# Editing an antibody Fv against 1,4-dihydroxy-2-naphthoyl-CoA hydrolase

The starting design is an antibody Fv that sits across the strands and adjoining loops of a bacterial 1,4-dihydroxy-2-naphthoyl-CoA hydrolase. Every structure, gain, loss and neutral result here is computed rather than measured.

Target: MTGRPLPWTGPFQDLLGYAGRVEADGAVVLELDVGERHVNQYGVAHGGITLTLLDAAGGLAALVAADAPERVATISMATNFVRGVMPGRVRAVGRVEHMGGTVAHTRMELFDAGGRLLAEAQGAYRLFRRRDAGDGGSPAP

Starting design: VH: QVQLQQSGTELVMPGASVKMSCKASGYTFKNSVVHWVKQRPGQGLEWIGSILVRYGITSHNEKFKGKATLTVDESSSTAYMQLSSLTSEDSAVYFCSRWDTVGNDEEYWGQGTSVTVSS VL: DIVLTQSPAILSVSPGERVSFSCRASQNVNGRLHWYQQRTNESPRLIIKYANELASGIPSRFSGSGSGTDFTLSINSVESEDIADYYCQQIFSSPLTFGGGTKLELK

Numbering is sequential along each chain. Binder residues carry VH or VL, and residues without a prefix belong to the target.

In CDR-H2, VH L52, Y55 and I57 cover a strand patch that includes V29, V93 and F111. CDR-H3 reaches L117, R83 and R116, while CDR-H1 meets the G114–G115 loop. The light chain touches A113 and the stretch from M86 to R89. This design is the first baseline.

## VL N30G/F92H

VL N30G/F92H seems to enhance predicted affinity. Both old side chains rest on P87. VL G30 makes no lasting contact, while VL H92 keeps only the packing on G88 and the backbone hydrogen bond to R89. VH Y55 also loses its backbone bond to R95. These losses do not explain the gain, but suggest that covering P87 is dispensable. Both edits enter the baseline.

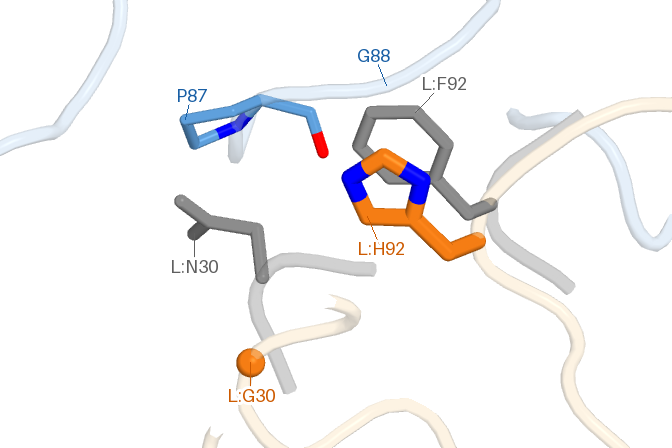
VL N30G/F92H beside P87 and G88, with old side chains gray, new ones orange and target residues blue. The close-ups each come from a single predicted structure, whose polar contacts are dashed; a bond that most other predictions lack is treated as absent in the text.

## VH R54N/Y55K

What VH R54N/Y55K produces in the model is far weaker binding. In the baseline, VH R54 forms a salt bridge with E109, and VH Y55 hydrogen-bonds to it while lying against V93, R95 and F111. The candidate has no reliable pose. Losing both the bridge and a broad aromatic surface is a plausible cause.

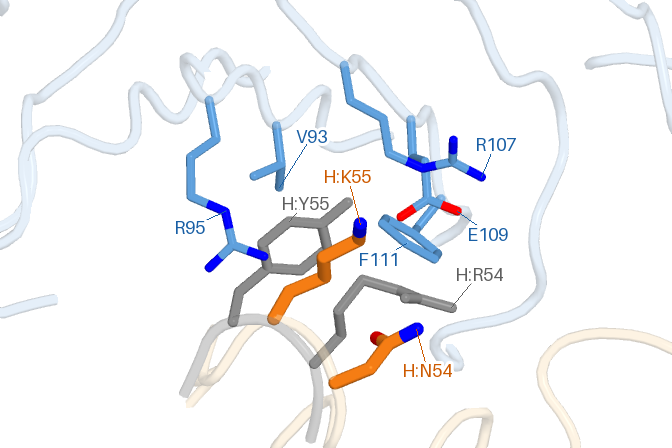
VH R54N/Y55K overlaid on the baseline pose, near V93, R95, E109 and F111.

## VH L52N/Y55H/D105W

My expectation is that VH L52N/Y55H/D105W greatly weakens binding. The edits put a polar amide where leucine meets R91 and F111, shrink the ring over V93, and remove the acid paired with R116. The model cannot place the candidate with confidence, and any of these changes could be responsible.

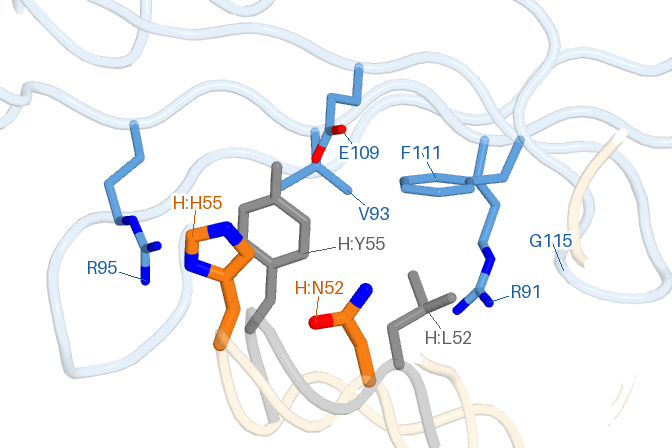
VH L52N and Y55H overlaid on the baseline pose, near R91, V93, E109 and F111.

## VH V33T/T101Y/V102R

With VH V33T/T101Y/V102R, predicted affinity increases. VH T33 stays against G115 and adds a hydrogen bond to its backbone. VH Y101 gives up threonine's backbone bonds to R83 and L117, but lays its ring on F111 and L117. VH R102 keeps valine's contact with L117 and forms salt bridges with E109 and E120, despite nearby R107.

Elsewhere, VH W99 gains contact with R116 and VL Y50 bonds to D112, while VH G103 releases R83. No edit can be credited alone, and all three enter the baseline.

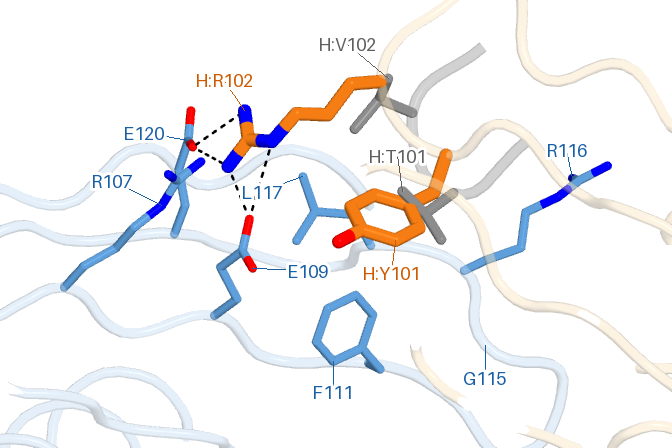
VH T101Y/V102R among R107, E109, F111, L117 and E120.

## VH I57T and VL I91P/L96A

If VH I57T and VL I91P/L96A are applied, predicted binding drops steeply. VH I57 covers E23, V29 and V93, VL L96 rests on A113, and VL I91 only grazes that loop. No dependable pose emerges. The smaller side chains probably sacrifice nonpolar packing, and proline may distort CDR-L3.

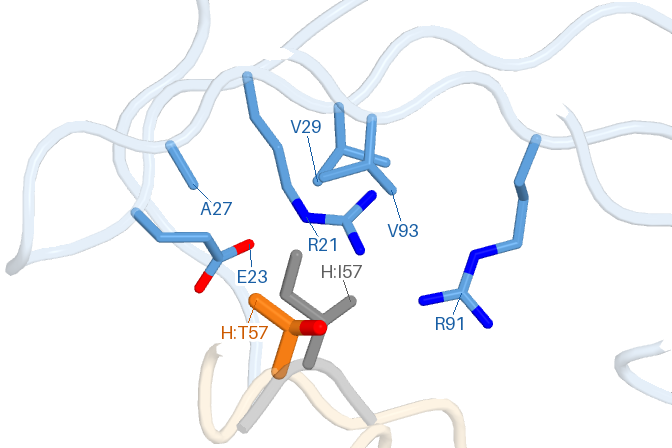
VH I57T overlaid on the baseline pose, near E23, V29 and V93.

## VH T33I/R54L/Y101G

VH T33I/R54L/Y101G seems to diminish computed affinity sharply. Isoleucine lacks the hydroxyl for bonding to G115, and glycine leaves no side chain to cover F111 and L117. Leucine removes a positive charge near R107, but any relief is evidently insufficient, and the pose becomes uncertain.

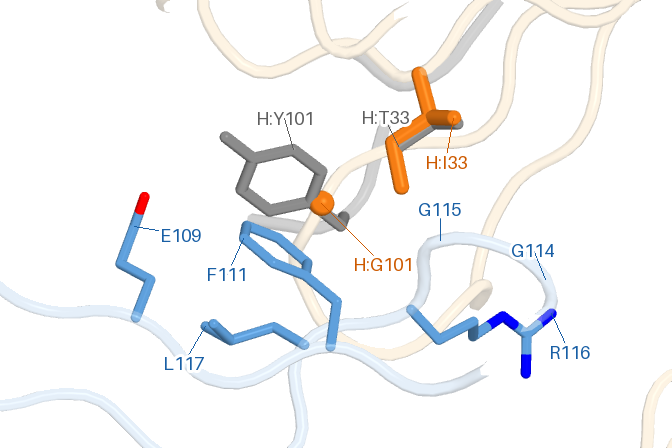
VH T33I and Y101G overlaid on the baseline pose, near F111, G115 and L117.

## VH R54Q and VL I91M

What VH R54Q with VL I91M produces is much weaker predicted binding. VH Q54 avoids the like-charge approach to R107, yet only brushes R95, R107 and E109. VL M91, like isoleucine, makes marginal contact around A113. The pose moves, and VL Y50 loses its bond to D112 and its packing on R116. The arginine may be useful near E109, although the light-chain edit could equally be the cause.

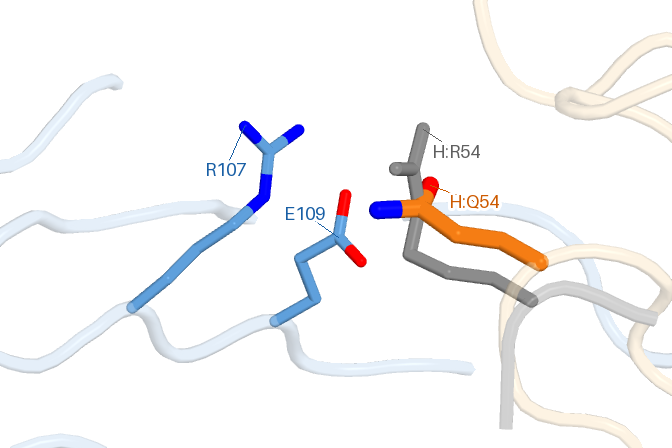
VH R54Q beside R107 and E109.

## VH R102I

I expect VH R102I to weaken binding severely. Isoleucine forfeits the salt bridges to E109 and E120 and scarcely reaches L117. The Fv shifts, and VL Y50 lets go of D112. This lone edit suggests that arginine's reach and charge outweigh any repulsion from R107.

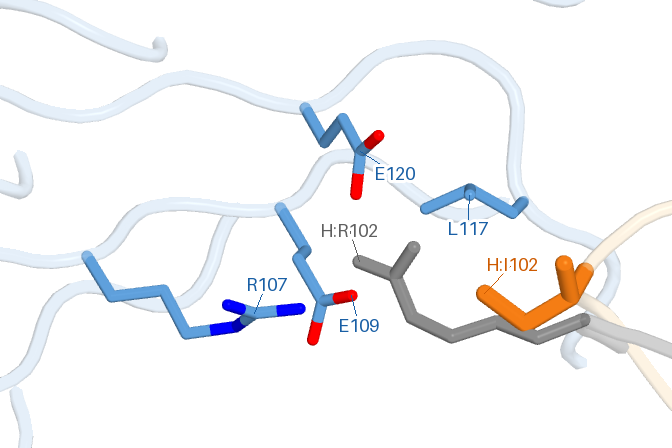
VH R102I beside R107, E109, L117 and E120.

## VH Y101W

With VH Y101W, modelled affinity decreases. Tryptophan retains F111 and L117, adds contact with E109 and hydrogen-bonds to the G115 backbone. However, VH R102 no longer lies against L117. The larger ring may crowd its neighbor, offsetting its own new contacts. Tyrosine stays.

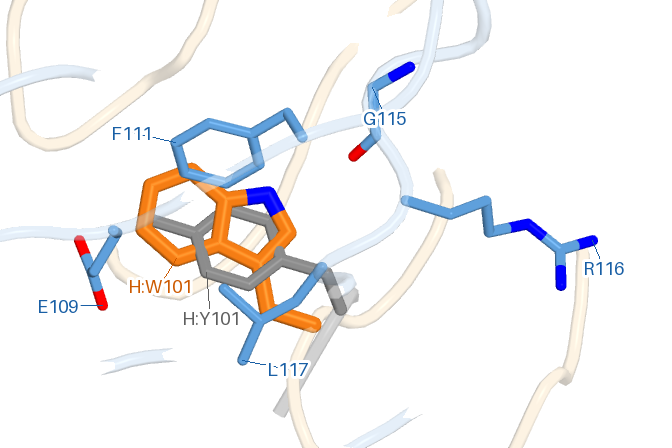
VH Y101W among E109, F111, G115 and L117.

## VL Y50K

If VL Y50K is applied, predicted binding stays about flat. Tyrosine hydrogen-bonds to D112 and R116 and leans on R116, whereas lysine makes no persistent contact. Those interactions apparently add little net benefit. The baseline keeps tyrosine.

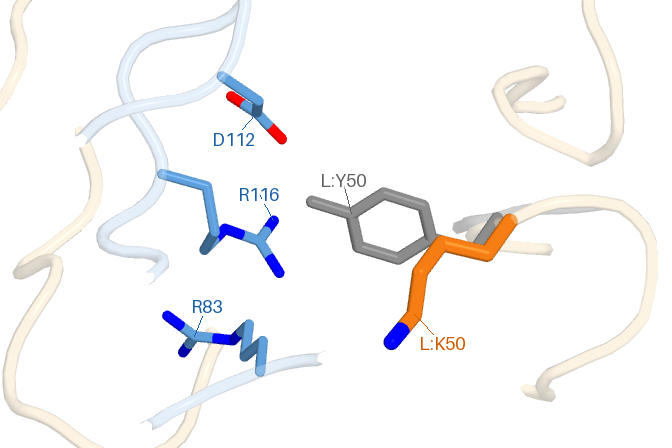
VL Y50K near R83, D112 and R116.

## VH L52V

VH L52V seems to reduce predicted affinity greatly. Valine still touches F111, VH R54 gains packing on R107, and VH Y55 recovers its backbone bond to R95. The contacts do not account for the drop. Perhaps a shorter side chain, branched close to the backbone, fits less well.

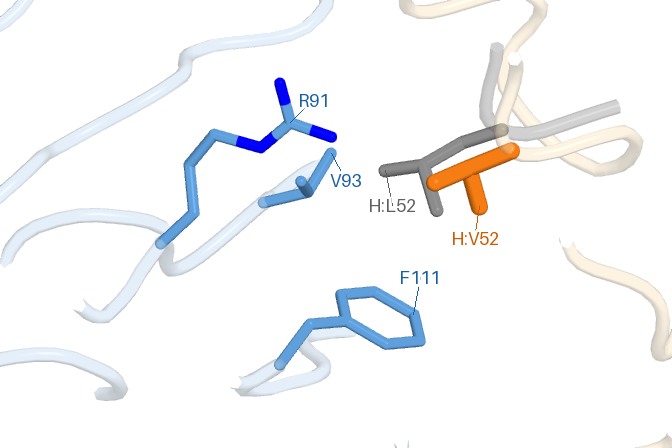
VH L52V beside R91, V93 and F111.

## VH I57L/R102L

What VH I57L/R102L produces is far poorer computed binding. Leucine changes the shape presented to E23, V29 and V93, and at VH 102 it cannot pair with E109 or E120. No trustworthy pose results. Given VH R102I, losing arginine may be enough, so the effect of VH I57L remains open.

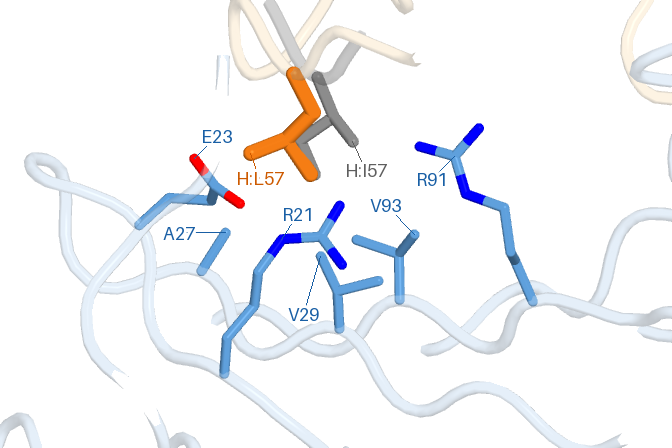
VH I57L overlaid on the baseline pose, near E23, V29 and V93.

## VH L52I/D105E and VL L96I

My expectation is that VH L52I/D105E with VL L96I weakens binding. VH I52 remains on F111, but VH E105 pairs only with R83, whereas aspartate also engages R116. VL I96 loses leucine's firm contact with A113. New contacts to R83 from VL Y50 and VL E53 do not compensate. These conservative edits suggest that length and branching matter, though their effects cannot be separated.

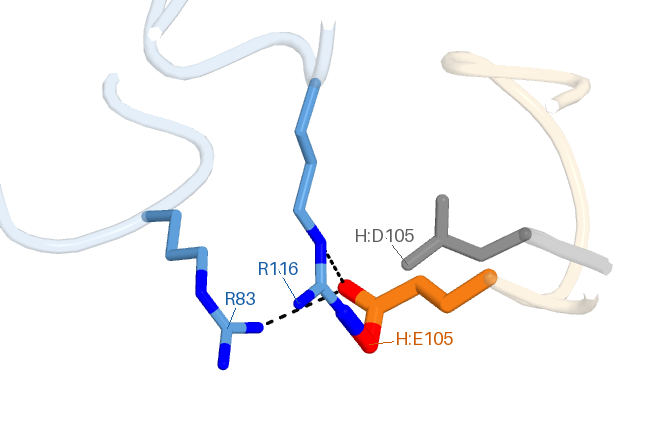
VH D105E beside R83 and R116.

## VH Y55S and VL I91Y/L96R

With VH Y55S and VL I91Y/L96R, predicted affinity falls heavily. Serine cannot span V93, R95 and F111 as tyrosine does, and is probably too short to bond to E109. The light-chain edits bring bulk and charge to the A113 loop. The model finds no convincing pose.

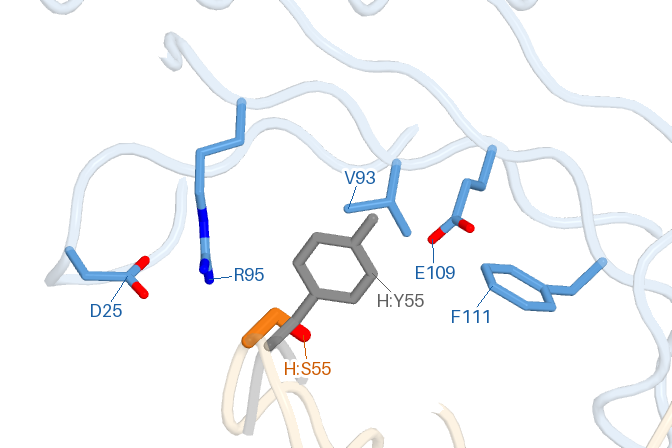
VH Y55S overlaid on the baseline pose, near V93, R95, E109 and F111.

## VL R32L

If VL R32L is applied, predicted binding goes up. Leucine keeps the contact with M86 but gives up arginine's salt bridge to D112, and VL Y50 loses its hydrogen bond to R116. A nonpolar partner may suit methionine better, and removing a positive charge may help on this arginine-rich face. The edit enters the baseline.

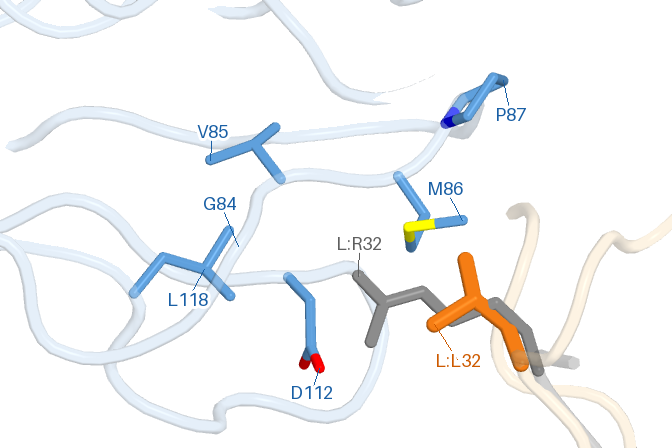
VL R32L near M86, P87 and D112.

## The final design

The best design carries VH V33T/T101Y/V102R and VL N30G/R32L/F92H. It is predicted to bind far better than the start, with a confidently modelled interface.

Final design: VH: QVQLQQSGTELVMPGASVKMSCKASGYTFKNSTVHWVKQRPGQGLEWIGSILVRYGITSHNEKFKGKATLTVDESSSTAYMQLSSLTSEDSAVYFCSRWDYRGNDEEYWGQGTSVTVSS VL: DIVLTQSPAILSVSPGERVSFSCRASQNVGGLLHWYQQRTNESPRLIIKYANELASGIPSRFSGSGSGTDFTLSINSVESEDIADYYCQQIHSSPLTFGGGTKLELK

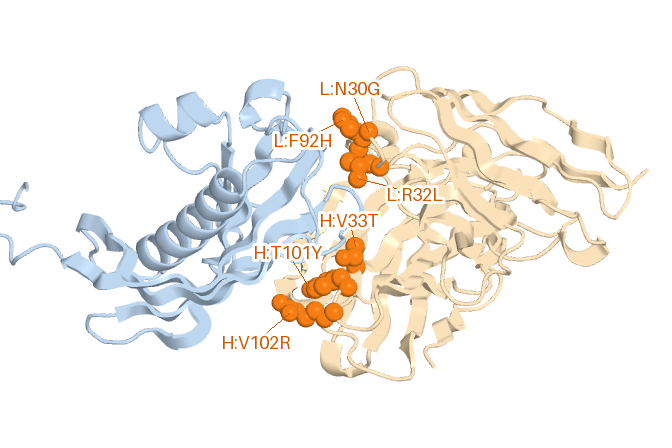
The final complex, with the target pale blue, the binder pale orange and side chains that differ from the start as orange spheres.

## What this target wants

The predictions favor close packing around F111 and L117, with leucine at VH 52 and tyrosine at VH 101. They also favor a long, positive side chain at VH 102, where arginine reaches E109 and E120. Leucine at VL 32 suits M86. Each of these preferences is supported by a single-edit comparison.

Grouped edits give less direct support for VH R54 and Y55 near E109, VH I57 over V29 and V93, and VL L96 on A113. The same holds for a small hydroxyl at VH 33 facing G115 and aspartate at VH 105 near R83 and R116. Contact with P87 and the hydrogen bonds of VL Y50 appear expendable.

The predictions argue against shortening VH L52, enlarging VH Y101 to tryptophan, or making VH 102 nonpolar. Extra contacts alone are a poor guide, since fit and charge placement appear to matter more.